# Reshaping a nanobody's interface with RutC

The target is the 3-aminoacrylate deaminase RutC of Cronobacter sakazakii: MPKQVIIPPGTSTPIAPFVPGTLADGVVYVSGTLPFDSANNVVYPGDPKAQTRHVLETIRRVIETAGGTMEDVTFNSIFITDWKNYAAINEIYAEFFPGDKPARFCIQCGLVKPEALVEIATVAHIGQPGGA

The starting nanobody is: QVQLVESGGGLVQPGGSLRLSCAASGFTFTSNIVYGMGWFRQAPGQGLEAVAAIRLLLDRTYYADSVKGRFTISRDNSKNTLYLQMNSLRAEDTAVYYCAASRIATLDDPSKYDYWGQGTLVTVSS

Predicted starting complex, target first:
Amino acid sequence: MPKQVIIPPGTSTPIAPFVPGTLADGVVYVSGTLPFDSANNVVYPGDPKAQTRHVLETIRRVIETAGGTMEDVTFNSIFITDWKNYAAINEIYAEFFPGDKPARFCIQCGLVKPEALVEIATVAHIGQPGGA
Amino acid sequence: QVQLVESGGGLVQPGGSLRLSCAASGFTFTSNIVYGMGWFRQAPGQGLEAVAAIRLLLDRTYYADSVKGRFTISRDNSKNTLYLQMNSLRAEDTAVYYCAASRIATLDDPSKYDYWGQGTLVTVSS
């Protein structure tokens, strides 16, 4: 199946050549999501909990635009800038995945904006066309 | 400037058929702007009821129990038009029918619909 592009309402122009999400064969791929407002500015500098919430809310909007829910998430790739924030990030993360958890990894690395403390890329399985 | 324009309403006897059309402009069904479309109706003195809906990404459909087997939602991407084929019409189908479009892949929740047509009256009268 050719891929379909998923652009939630109010999505800003990306800072690089990507789209917010794609859907192919019932699988949603959500681009690596940073804690950006609609103008691509980092929000909540210095606040890993607020940034994580913002990132996960943004991811949820992409999945919901495609017709899925966060319960459809199967894999999260988590990038953080400082391991001292790991517990805070996990606290917020747990609120978004209260049931069966998706698979994931979490690593420490640099991000494309120095104020961004967290980036998450997400895969969700929302089913096939005509899901009878 | 998204616009939805309904047509095809009118007076019909019970057991008759009508086909409603909704011509869309300001977006195309493939342009990544609208992901759900539907038909809603409002009878006099009643609230708004979801009649039929379709997700444009996966072609999943919804039908109200009261219309299943009688109504069919469809679309023609080349004409940028949504249809509602209404067969075996009953007096209780009398309502103003609205075409609606959503920026997300929703079905029967009217609060998720962003764009609404002006409505077309269907009267089923013996």

The site combines RutC's N-terminal stretch (Gln4 to Pro9), strand residue Leu23, a helix end (Thr65 and Ala66, followed by Gly67) and the C-terminal tail from Ile126. Numbering runs sequentially along each chain, with no antibody scheme.

Each step changes the template, meaning the best design so far. However plausible, the structures and binding effects here are computed, not measured.

## CDR1 and the periphery

The first step puts leucine in place of Tyr35, which hydrogen-bonds to the target backbone at Val5 and Ile7 and rests against Ile6 and Thr65. The Leu35 mutant should bind RutC less avidly than the template. It has no reliably modelled pose, perhaps because leucine cannot form those bonds. Tyr35 stays.

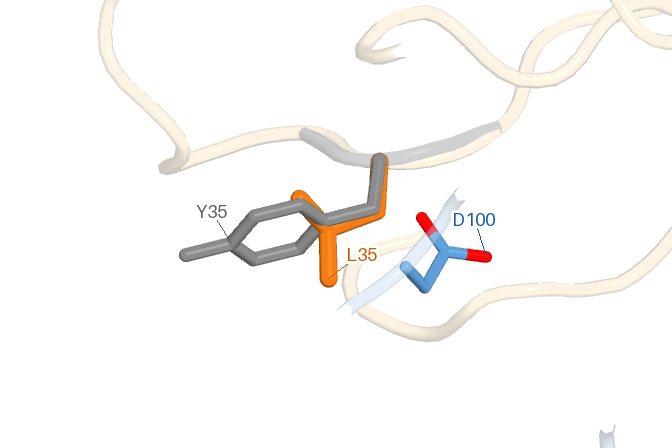
Leucine (orange) in place of Tyr35 (gray), with target Asp100 (blue) and the old binder overlaid on the new pose. Each close-up shows one of several predicted models, with close polar atoms joined by dashes; the description keeps to bonds found in a majority of the models.

Next come serine in place of Thr30, asparagine in place of Asp59 and proline in place of Thr106. None of the originals touches RutC consistently. Predicted status of the trio: affinity diminished versus the template. The binder's placement becomes uncertain, which the contacts do not explain, and the changes are dropped.

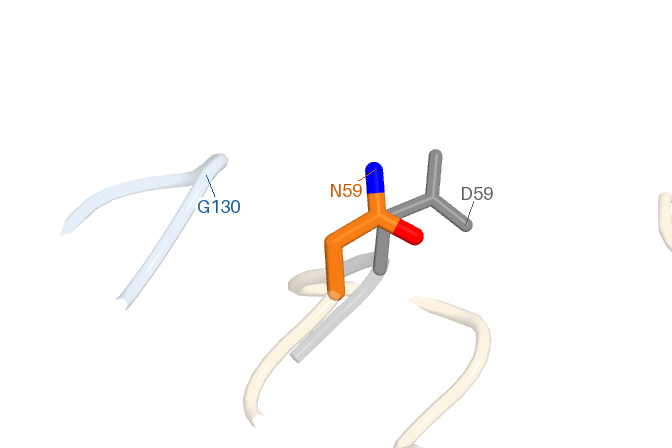
Asparagine in place of Asp59, with target Gly130.

## CDR2 and CDR3 at the helix end

This step puts asparagine in place of Arg55, proline in place of Thr106 and methionine in place of Leu107. Only Arg55 has a steady partner, lying against target Gly67 and hydrogen-bonding to its backbone. Carrying these changes, the binder is predicted to bind far better, and it becomes the template.

Asn55 bonds to the backbone of target Ala66. Binder Ile104 reaches target Pro9, while binder Leu57 and Ala105 let go of target Ile6 and Ala66, respectively. A short amide may suit the helix end better than a long, charged arginine, but this step isolates no single change.

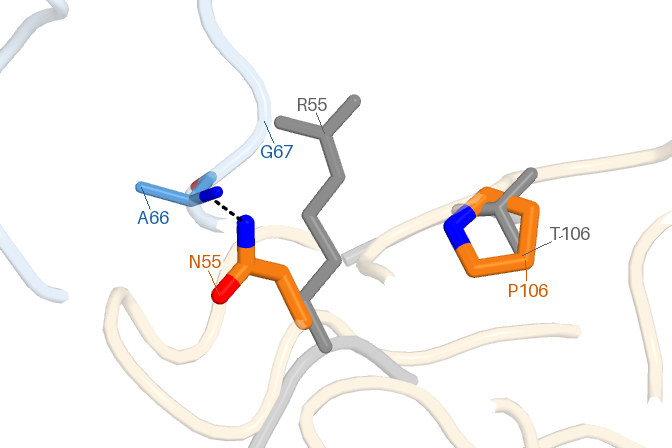
Asparagine in place of Arg55 and proline in place of Thr106, with target Ala66 and Gly67.

Now serine goes in place of Leu56, glutamine in place of Leu57 and threonine in place of Ile104. Leu56 grazes target Gln4, Leu57 nestles among target Gln4, Leu23 and Ala66, and Ile104 meets target Pro9 and Thr65. The computed effect on RutC binding: probable impairment, and a large one. No dependable pose emerges, plausibly because so much hydrophobic surface turns polar at once. The template stands.

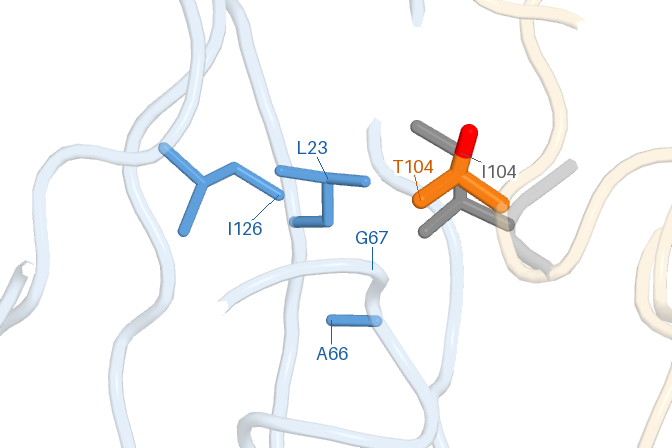
Threonine in place of Ile104, with target Leu23, Ala66, Gly67 and Ile126 and the old binder overlaid on the new pose.

The next step puts threonine back in place of Pro106, which has no lasting target contact. The Thr106 mutant should bind more avidly than the template, and replaces it. Threonine finds no steady partner either, but neighbouring Ala105 regains target Ala66, suggesting that proline constrains the loop unhelpfully. The earlier gain therefore probably comes from Asn55, Met107 or both.

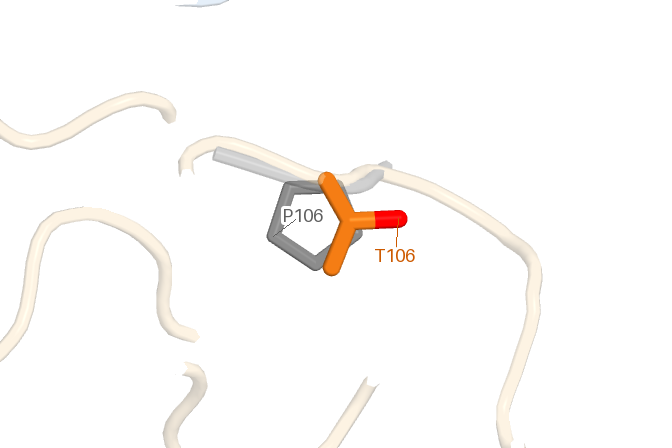
Threonine in place of Pro106.

## Around the rim

Glycine goes in place of Ser31, a CDR1 residue with no stable hold on RutC. Predicted status of Gly31: affinity slightly improved, so the change is kept. Glycine makes no regular contact itself, but binder Leu57 recovers target Ile6 as binder Asn32 loses target Val5. Extra backbone freedom may let the loops settle differently.

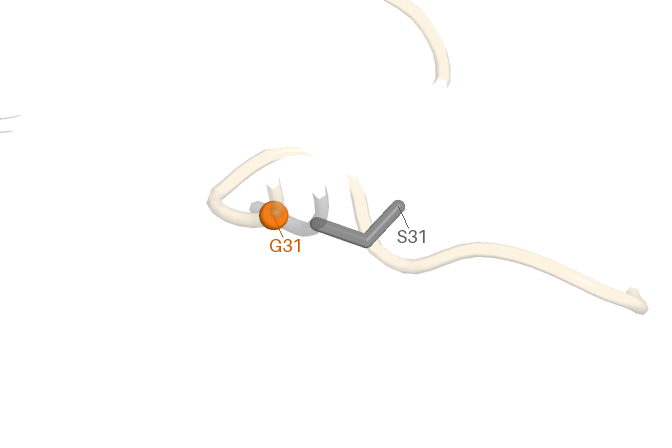
Glycine in place of Ser31.

Next is leucine in place of Arg103, which leans on target Pro9. Carrying Leu103, the binder is expected to bind much like the template, which keeps its arginine. Leucine also meets Pro9, so this contact seems not to need a charge. Elsewhere, binder Asn32 picks up target Val5 and Ile7, binder Arg60 bonds to the backbone of target Gln128, and binder Leu57 loses target Ile6.

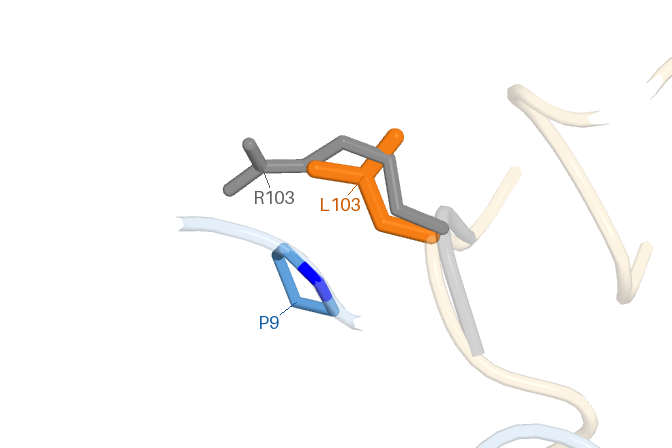
Leucine in place of Arg103, with target Pro9.

Another step combines tyrosine in place of Ile33, asparagine in place of Asp59 and aspartate in place of Ser111. Asp59 brushes target Gly130, and the others have no steady partner. The modelled effect on binding: probable improvement, though slight. All three enter the template. None holds RutC directly, but binder Asn32 regains target Val5, so the benefit may be indirect and cannot be assigned to one change.

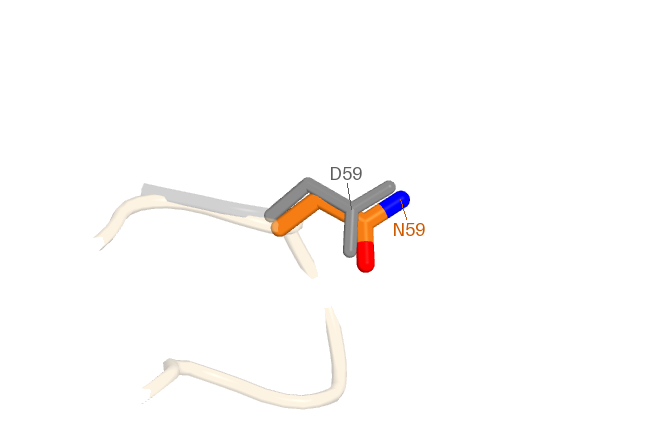
Asparagine in place of Asp59.

## Along the target's N-terminal stretch

Methionine goes in place of Tyr35, which still bonds to target Val5 and Ile7 and lies against Ile6 and Thr65. The Met35 mutant should bind far less avidly than the template, and is set aside. Methionine only skims target Val5 and Thr65. A new backbone bond from binder Leu58 to target Gly131 apparently cannot make up for the missing ring and hydroxyl.

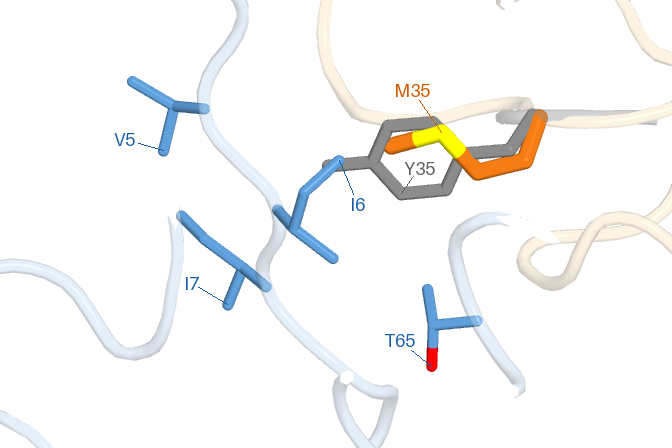
Methionine in place of Tyr35, with target Val5, Ile6, Ile7 and Thr65.

Phenylalanine in place of Tyr35 removes just the hydroxyl from the same side chain. Predicted status of Phe35: affinity greatly diminished. The ring keeps target Thr65 but loses Ile6 and the backbone bonds, although binder Asn59 now engages target Gly130 to Ala132. The hydroxyl seems to be what fastens the ring to the strand, and tyrosine remains.

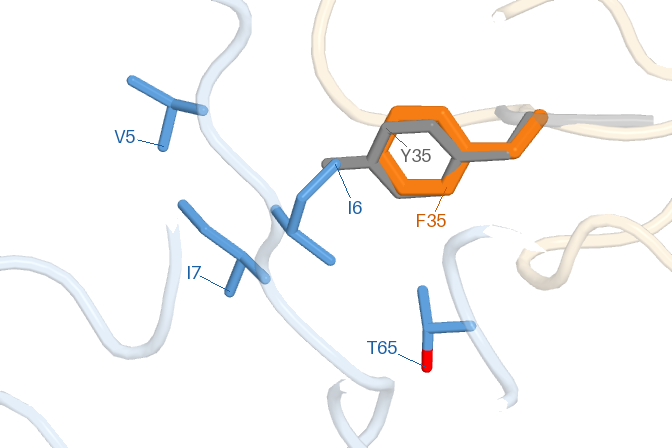
Phenylalanine in place of Tyr35, with target Val5, Ile6, Ile7 and Thr65.

Then comes isoleucine in place of Arg103, beside target Pro9. Carrying Ile103, the binder is predicted to bind far worse than the template, so arginine stays. The Pro9 contact survives, binder Leu58 gains target Leu23, and binder Arg60 bonds to the backbone of target Ala132. However, binder Tyr35 loses its bond to target Val5. Since leucine is tolerated in an earlier template, isoleucine's branching near the backbone may be what disturbs the fit.

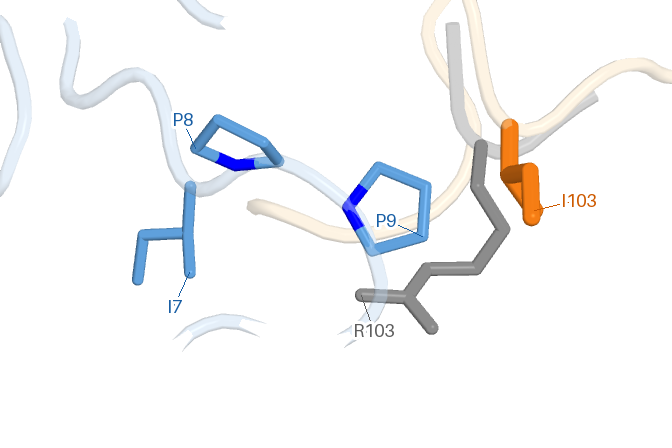
Isoleucine in place of Arg103, with target Ile7, Pro8 and Pro9.

The following step puts methionine in place of Leu57, phenylalanine in place of Leu58 and tryptophan in place of Arg103. Leu57 touches target Gln4, Ile6, Leu23 and Ala66, while the other two touch target Ile126 and Pro9, respectively. The computed effect on binding: probable impairment, by a wide margin. The pose is uncertain and the set is discarded. Added bulk may crowd the site, though no one change can be blamed.

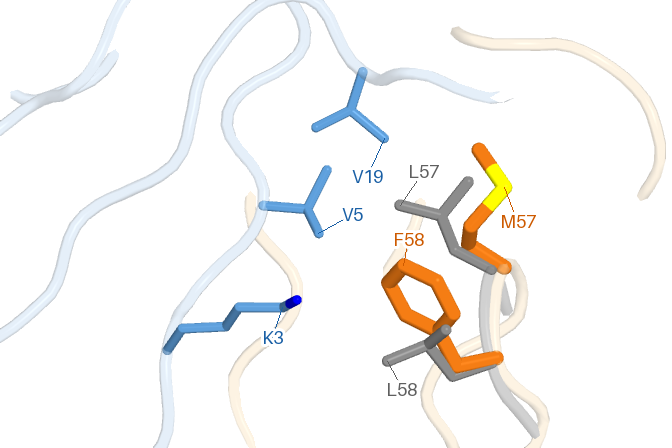
Phenylalanine in place of Leu58 and methionine in place of Leu57, with target Lys3, Val5 and Val19 and the old binder overlaid on the new pose.

Glutamine goes in place of Tyr35, the link to target Val5, Ile6, Ile7 and Thr65. The Gln35 mutant should bind far less avidly than the template, and is not kept. No trustworthy pose is found. Glutamine can hydrogen-bond, but presumably lacks the ring's reach and rigidity.

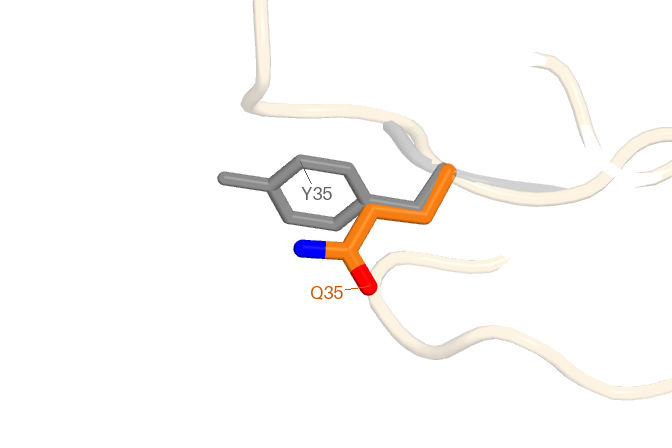
Glutamine in place of Tyr35, with the old binder overlaid on the new pose.

## CDR2 between the strands and the tail

Asparagine goes in place of Leu57, which sits among target Gln4, Ile6, Leu23 and Ala66. Predicted status of Asn57: affinity sharply diminished, so leucine stays. Asparagine bonds to target Gln4 and the Ala66 backbone and still touches Leu23, but loses Ile6. Binder Ala105 also releases target Ala66, despite new contacts elsewhere with target Gln4 and Gly131. In this largely nonpolar patch, hydrogen bonds probably cannot repay the lost packing and the cost of stripping water from an amide.

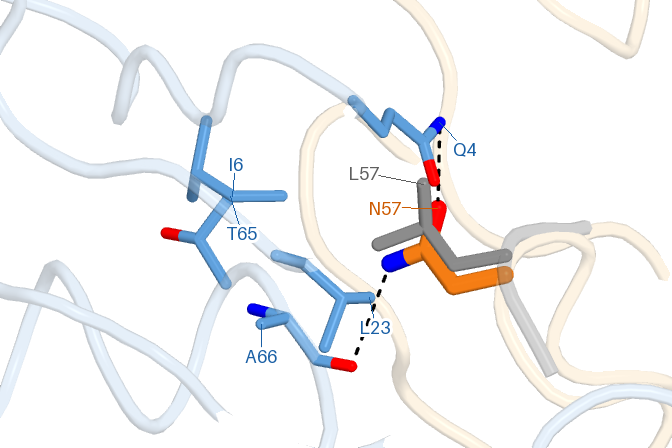
Asparagine in place of Leu57, with target Gln4, Ile6, Leu23, Thr65 and Ala66.

Arginine goes in place of Leu58, which rests on target Ile126. Carrying Arg58, the binder is expected to bind far worse than the template, and the change is dropped. Arginine lies against target Leu23, Ile126 and Gly127, and the residue bonds to the tail's backbone at Ile126, Gly127, Gln128 and Gly130. Binder Thr61 gains a bond to target Gly131, while binder Arg60 loses its bond to target Ile126. Placing a charge by nonpolar residues and pinning a probably mobile tail may cost more than these contacts return.

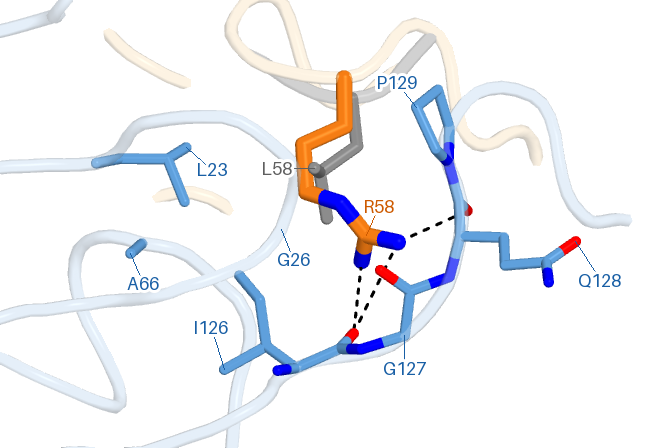
Arginine in place of Leu58, with target residues including Leu23 and Ile126 to Pro129.

## The whole interface

The best design, predicted to bind far better than the start, carries Gly31, Tyr33, Asn55, Asn59, Met107 and Asp111: QVQLVESGGGLVQPGGSLRLSCAASGFTFTGNYVYGMGWFRQAPGQGLEAVAAINLLLNRTYYADSVKGRFTISRDNSKNTLYLQMNSLRAEDTAVYYCAASRIATMDDPDKYDYWGQGTLVTVSS

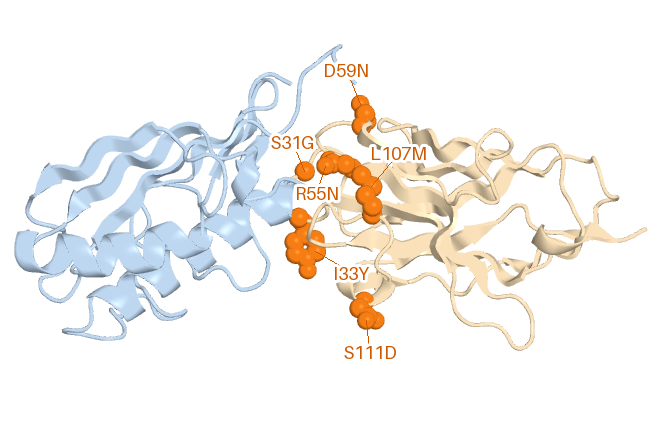
The final complex, with RutC pale blue, the binder pale orange and side chains that differ from the start as orange spheres.

The predictions favor a binder with tyrosine at 35, offering both ring and hydroxyl to RutC's N-terminal stretch, and leucines at 57 and 58, covering target Ile6, Leu23 and Ile126. At the helix end, the favored design uses Asn55 and the Ala105 backbone for hydrogen bonds and Ile104 for packing, although none is tested alone. Binder position 103 accepts arginine or leucine against target Pro9, and glycine is slightly preferred at 31.

The predictions disfavor replacing binder Tyr35, polar or charged side chains at 57 and 58, isoleucine at 103 and proline at 106. Extra hydrogen bonds to RutC's tail appear to be a poor trade for the contacts at its strands and helix end.